Scientist: Our target is an ArsR family transcriptional regulator from the Bacteroidota/Chlorobiota group: MNLRIATEIGKCLSNKIRFQILEWLKEPEKHFPPHETLKHFNDGVCVTYIQEKTGLSQSTISTYLTNMEKCGLLISTRHGKWSYLKRNEATIKAFTEYLT

The starting antibody Fv is: VH: EVQLQQSGPELVQPGASVKISCKTSGYSFTDDMLHWVKQSHGKSLEWIGGILTEDGYTSYKQSFKDKATLTVDKSSSTAYMELNSLTSEDSAVYYCATHDLEYWGQGTLVTVSA VL: DILLTQSPAILSVSPGERVSFSCRASQSVLNDLHWFQQRINGSPRLLIEYATKLESGIPSRFSGSGSGTDFTLTINSVESEDIADYYCQQPNKFPLTFGSGTKLEIK

In silico complex, binder last:
Amino acid sequence: MNLRIATEIGKCLSNKIRFQILEWLKEPEKHFPPHETLKHFNDGVCVTYIQEKTGLSQSTISTYLTNMEKCGLLISTRHGKWSYLKRNEATIKAFTEYLT
Amino acid sequence: EVQLQQSGPELVQPGASVKISCKTSGYSFTDDMLHWVKQSHGKSLEWIGGILTEDGYTSYKQSFKDKATLTVDKSSSTAYMELNSLTSEDSAVYYCATHDLEYWGQGTLVTVSA
Amino acid sequence: DILLTQSPAILSVSPGERVSFSCRASQSVLNDLHWFQQRINGSPRLLIEYATKLESGIPSRFSGSGSGTDFTLTINSVESEDIADYYCQQPNKFPLTFGSGTKLEIK
């Protein structure tokens, strides 16, 4: 973790909706149904379910989630045609340690 | 402190339009989705729609799509709701609120007189 | 649309009594259920978010429980300042919806 990377994370978290997505993913079973195909949350939540929960346009939510993945806050996993997102706990820990 | 200050009460004629303002302070306006909520006398709260302050994307409850128009002015940190073709059924208190519904405006009473 | 049904419409209790407010959803909202207080001439005030999380500044006599379709707001010992209407609200799926409300009265 360095100043450049920490700054990109800060920019990504400067939006309440992106921050809210990260908070929901702490306990995905409390906020999202499991995807019918995968049936568990080990690889996170289907992108479609996140989009539906935010009520945002597909283009807006796609940009948000891509930015969160690029800055290292989210990990994407693909199963067939479906993408799943979960928290990158290593990056989140490194960021909080960098600030303290 | 986060504050949402709404415009004052409106007394209007049937068929007219009204534009309600919601001025925000104490937080970053461009990082929110503002919701608008209707409360008719003696009735529950009803979600009208929301507007993403970043780019003006709007989402409406279907029953309000032809009634309400949501807009934002980033330069003044102000959201607006315009209600058109007013009838007595539009008489209500209208609220704006933050996306998490933690902070609410004081409400704007709209009265449509006969 | 997810219908939220609150019962009863009116609760009438004595000061110091324990009171519970019921909210039932027409389909599961998981843990996505908020509770609001609205005093006369006031704006809605968030009390509980996500079924159980007490908001900062809300007295500890308020608590929330439940998940799925059945939710409860409880006041352990009612005080006169608790006279208000109480609403449940779901943020799980758009459109956002509110319950019909329960009025709390003090005898």

Numbering is sequential along each chain, with H: for heavy, L: for light and no prefix for the target. How does it sit?

Colleague: All structures and binding effects here are computed, with no experimental test. H:Asp32 forms a salt bridge with Lys16, H:Leu52 and H:Tyr57 rest against Leu56, and H:Glu54 hydrogen-bonds to Tyr64. The light chain covers Lys30 through Phe32 and reaches Trp24, Lys53 and Thr54.

Scientist: What does L:F94Y do?

Colleague: It is predicted to be neutral, so the start remains the current lead. Either CDR-L3 ring lies against Thr54 and Gly55. The added hydroxyl bonds to the Thr54 backbone, perhaps merely replacing a bond to water.

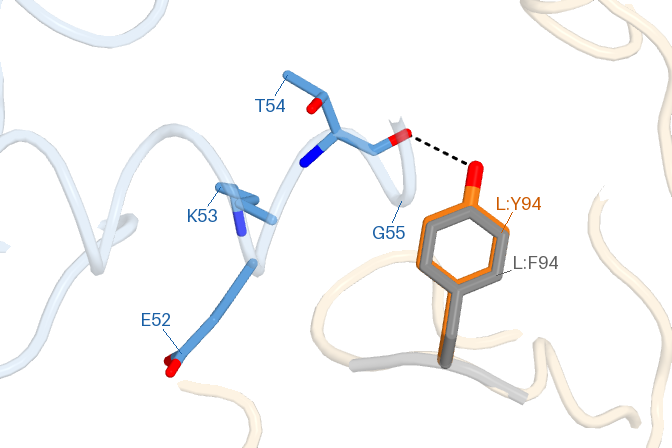
L:F94Y near Thr54 and Gly55, with the old side chain gray, the new one orange and target residues blue. Only one of the repeated predictions is pictured each time, with dashes for its possible hydrogen bonds; the discussion ignores those that don't recur across predictions.

Scientist: And H:E54Y, H:Y57H and L:D32Y together?

Colleague: That candidate scores far below the current lead and cannot be placed reliably. The original residues provide the Tyr64 bond, contact with Leu56 and Ser57, and L:Asp32's links to His31 and Lys53. Any of these could matter.

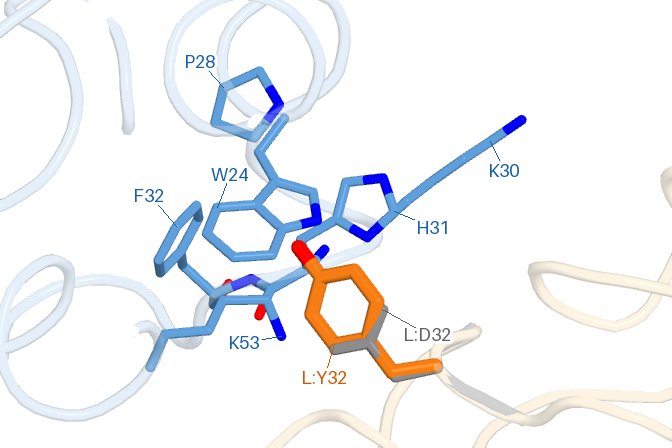
L:D32Y, overlaid on the earlier design's pose, near His31 and Lys53.

Scientist: How about H:Y57L with L:D32G?

Colleague: It also comes out far behind in the prediction, with an uncertain binding position. Leucine replaces the broad CDR-H2 ring beside Leu56, and glycine cannot form the Lys53 salt bridge. Both candidates alter these two positions, so their effects remain entangled.

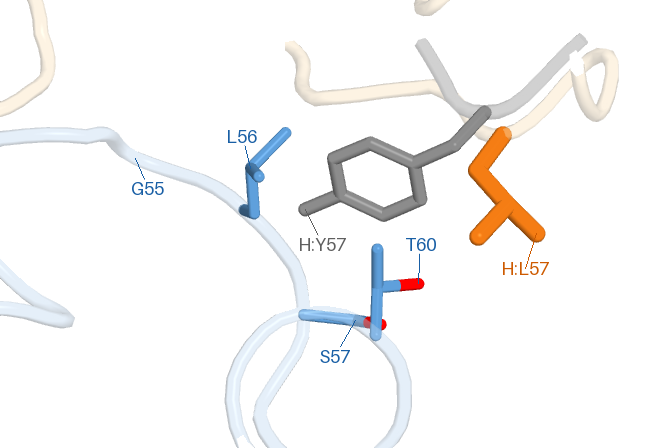
H:Y57L beside Leu56 and Ser57.

Scientist: What about L:L30N?

Colleague: It is predicted to be deleterious. The CDR-L1 leucine touches Lys30, His31 and Phe32. Asparagine gains a bond to the Glu29 backbone but loses Phe32, suggesting that nonpolar contact is worth more here.

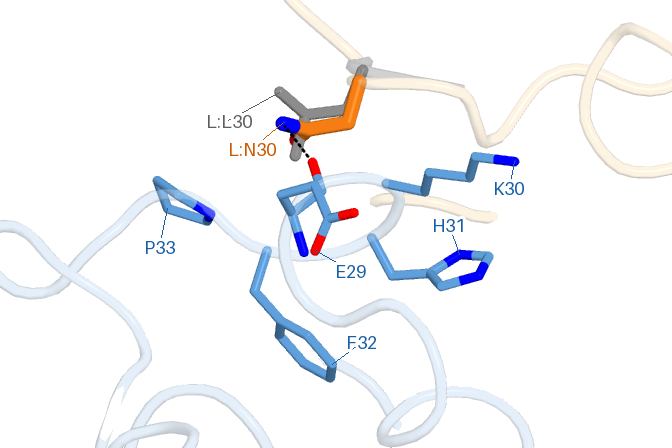
L:L30N near Glu29, Lys30, His31 and Phe32.

Scientist: And L:Y50Q?

Colleague: This scores far below the current lead, and no dependable arrangement emerges. The CDR-L2 tyrosine hydrogen-bonds to Trp24 and leans against His31. Flexible glutamine can form hydrogen bonds, but probably cannot replace the ring's reach and flat surface.

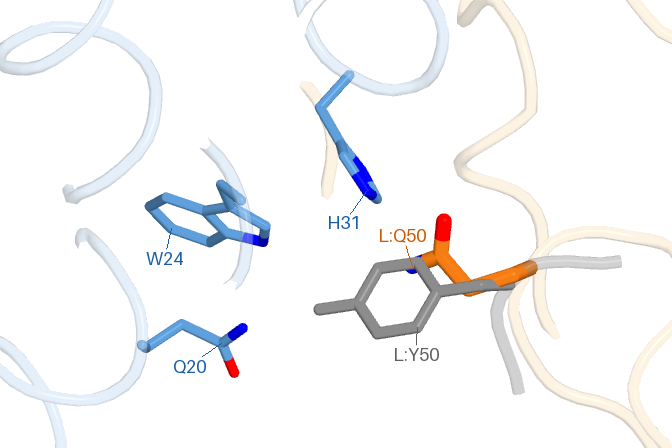
L:Y50Q near Gln20, Trp24 and His31.

Scientist: What happens with L:N31G and L:N92F?

Colleague: The pair comes out ahead in the prediction and becomes the current lead. Glycine keeps the backbone bond to Lys30 while shedding other contact there. L:Asn92 only grazes His31 and Lys53, whereas phenylalanine bonds to Lys53 through its backbone. L:Leu30 also reaches Pro33. The loops may fit better, though neither mutation can be credited alone.

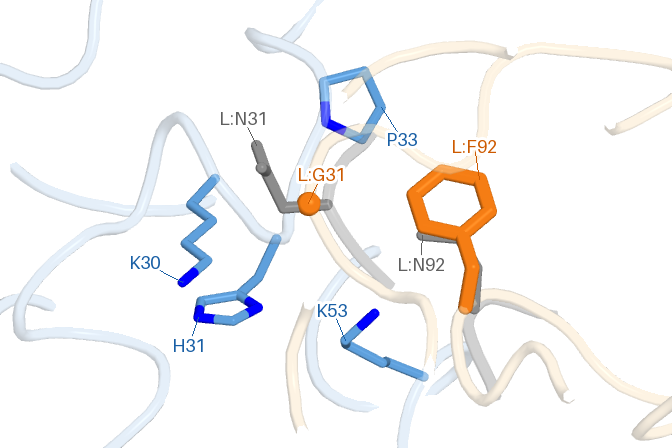
L:N92F and L:N31G near Lys30, His31, Pro33 and Lys53.

Scientist: Then L:L30I with L:G31S?

Colleague: It scores below the current lead. Isoleucine retains Lys30, Phe32 and Pro33 but loses His31, while serine preserves the Lys30 backbone bond. H:Glu54 also lets go of Tyr64, so the cause is unclear.

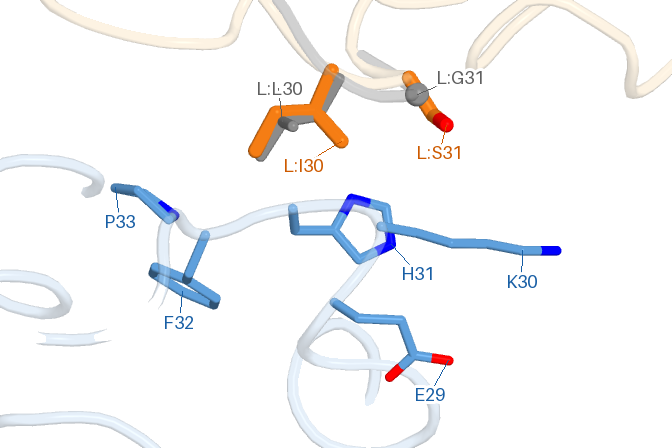
L:L30I and L:G31S beside Lys30, His31, Phe32 and Pro33.

Scientist: What about H:M33I?

Colleague: It is predicted to be beneficial and is carried forward. The CDR-H1 methionine scarcely reaches Ile17 and Leu56, while isoleucine nestles against both. Its stiffer, branched shape probably suits this hydrophobic patch between a helix and a loop. Meanwhile, L:Phe92 trades its Lys53 bond for contact with Pro33.

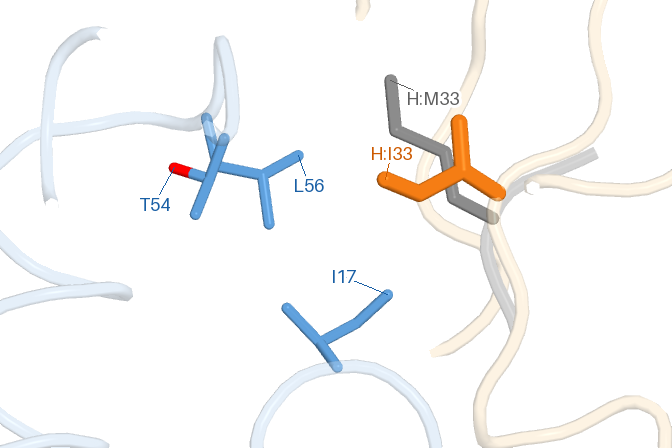
H:M33I near Ile17 and Leu56.

Scientist: And H:S28D, H:D100P and L:L30Y?

Colleague: Together they score above the current lead and are all retained. Neither residue at H:28 has a lasting target contact. Proline in CDR-H3 gives up a Lys16 salt bridge, but the H:His99 backbone now bonds to Lys16, and H:Asp31 engages Asn15 and Lys16 more closely. L:Tyr30 drops His31 but keeps Lys30, Phe32 and Pro33. Proline might stiffen its loop and tyrosine might suit those rings, but their contributions cannot be separated.

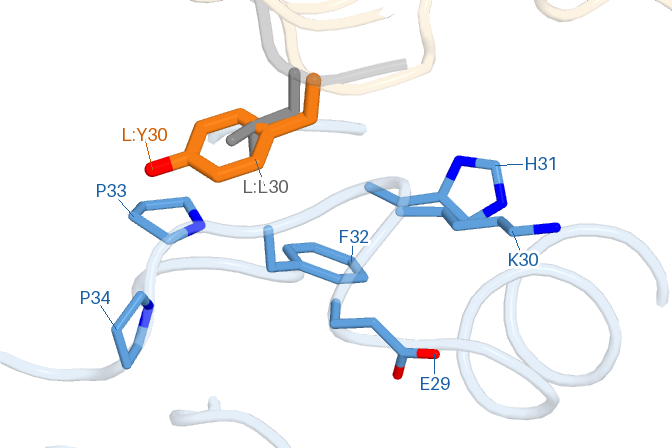
L:L30Y near Lys30, Phe32 and Pro33.

Scientist: What does L:Y30D do?

Colleague: It comes out behind in the prediction. Aspartate keeps only Lys30, abandoning Phe32 and Pro33. As with asparagine, a small polar side chain seems poorly matched to this nonpolar loop surface, even with a lysine nearby.

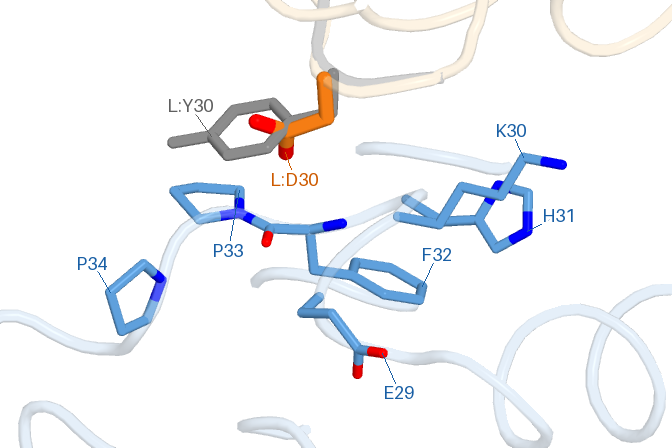
L:Y30D near Lys30, Phe32 and Pro33.

Scientist: How do H:D32E and H:E54W fare?

Colleague: They are predicted to be strongly deleterious. The longer acid still pairs with Lys16, but tryptophan only brushes Asn15 and Tyr64, losing the Tyr64 bond. H:Asp31 also loses contacts with Asn15 and Lys16. Either larger side chain could be displacing the heavy-chain loops.

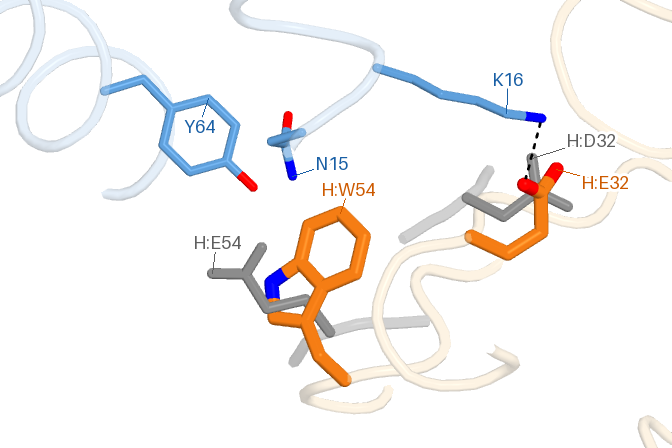
H:E54W and H:D32E near Asn15, Lys16 and Tyr64.

Scientist: What about H:I33L, H:D55F and L:F92H?

Colleague: This candidate scores far below the current lead. Leucine leaves Ile17 and Leu56, and phenylalanine forfeits H:Asp55's bond to Thr60. H:Glu54 loses Tyr64, and H:Tyr57 loses Leu56. Histidine swaps Pro33 contact for bonds to Lys53 and the His31 backbone, which apparently cannot offset the heavy-chain losses.

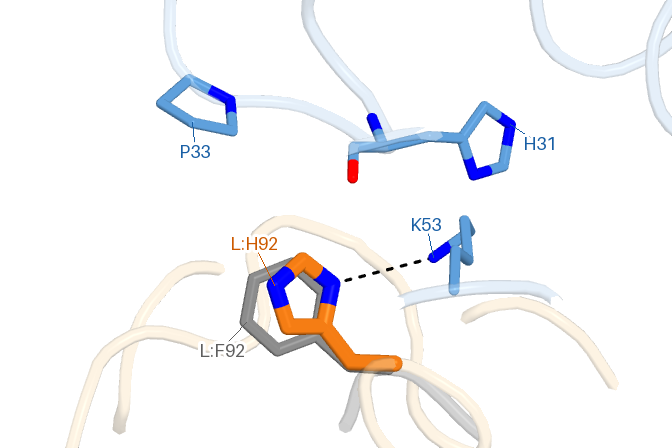
L:F92H near His31, Pro33 and Lys53.

Scientist: And L:F94Y in this background?

Colleague: It again scores level with the current lead, which stays. The ring still covers Thr54 and Gly55, this time without the extra bond to Thr54.

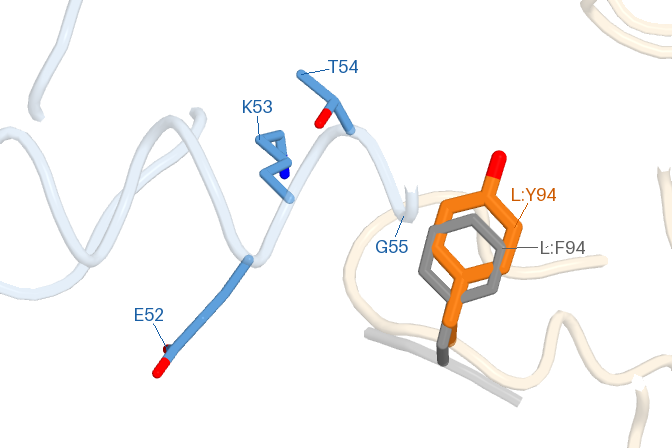
L:F94Y beside Thr54 and Gly55.

Scientist: What about L:F94Q?

Colleague: The predicted effect is neutral. Glutamine only skims Thr54 and Gly55, so the ring's contact seems dispensable, although a regained L:Phe92 backbone bond to Lys53 might compensate.

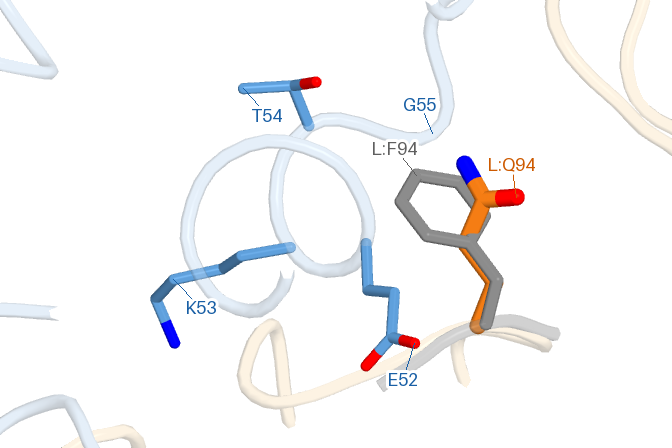
L:F94Q beside Thr54 and Gly55.

Scientist: And H:D31Y?

Colleague: It comes out about even in the prediction, leaving the current lead unchanged. Tyrosine stays against Asn15 but loses aspartate's bonds to Asn15 and the Lys16 backbone. H:Asp32 moves closer to Lys16, possibly making up the difference.

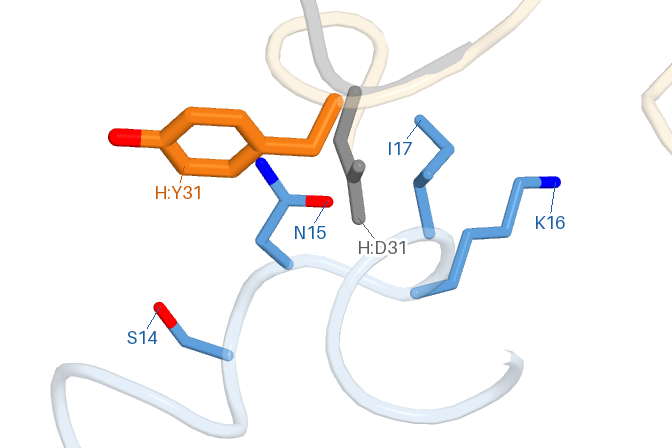
H:D31Y near Asn15 and Lys16.

Scientist: How about H:D31G, H:L52E and L:F92S?

Colleague: The combination is predicted to be neutral and is not kept. Glycine bonds to Asn15 through its backbone. Glutamate preserves leucine's Leu56 contact and adds bonds to Thr60 and the Ser57 backbone, while serine exchanges Pro33 for a Lys53 bond. H:Glu54 and H:Asp55 lose their bonds to Tyr64 and Thr60, so gains and losses may cancel.

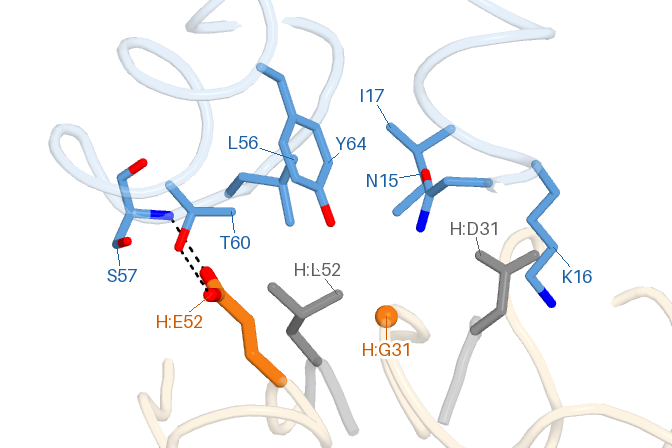
H:D31G and H:L52E near Asn15, Leu56, Ser57 and Thr60.

Scientist: Which design is best overall?

Colleague: The one carrying H:S28D, H:M33I, H:D100P, L:L30Y, L:N31G and L:N92F. It scores far above the start, with a confidently predicted interface: VH: EVQLQQSGPELVQPGASVKISCKTSGYDFTDDILHWVKQSHGKSLEWIGGILTEDGYTSYKQSFKDKATLTVDKSSSTAYMELNSLTSEDSAVYYCATHPLEYWGQGTLVTVSA VL: DILLTQSPAILSVSPGERVSFSCRASQSVYGDLHWFQQRINGSPRLLIEYATKLESGIPSRFSGSGSGTDFTLTINSVESEDIADYYCQQPFKFPLTFGSGTKLEIK

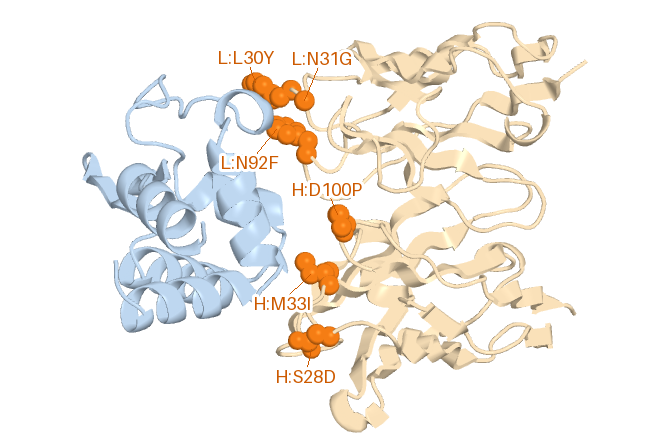
The final complex, with the target pale blue, the binder pale orange and side chains differing from the start as orange spheres.

Scientist: So what does this target want?

Colleague: The predictions favor well-fitted nonpolar contacts: isoleucine at H:33 against Ile17 and Leu56, and a sizeable side chain such as tyrosine at L:30 against Phe32 and Pro33. They also favor keeping L:Tyr50 beside Trp24 and His31.

With less certainty, they support H:Tyr57 over Leu56, L:Asp32 opposite Lys53, and L:Gly31 together with L:Phe92. An acid at H:32 pairs with Lys16, though that interaction is never tested by removal. H:31 and L:94 appear tolerant.

The modeled results argue against small polar residues at L:30, glutamine at L:50, and combinations placing bulky aromatics at H:54 or H:55. They give little reason to trade a snug hydrophobic contact for an extra hydrogen bond.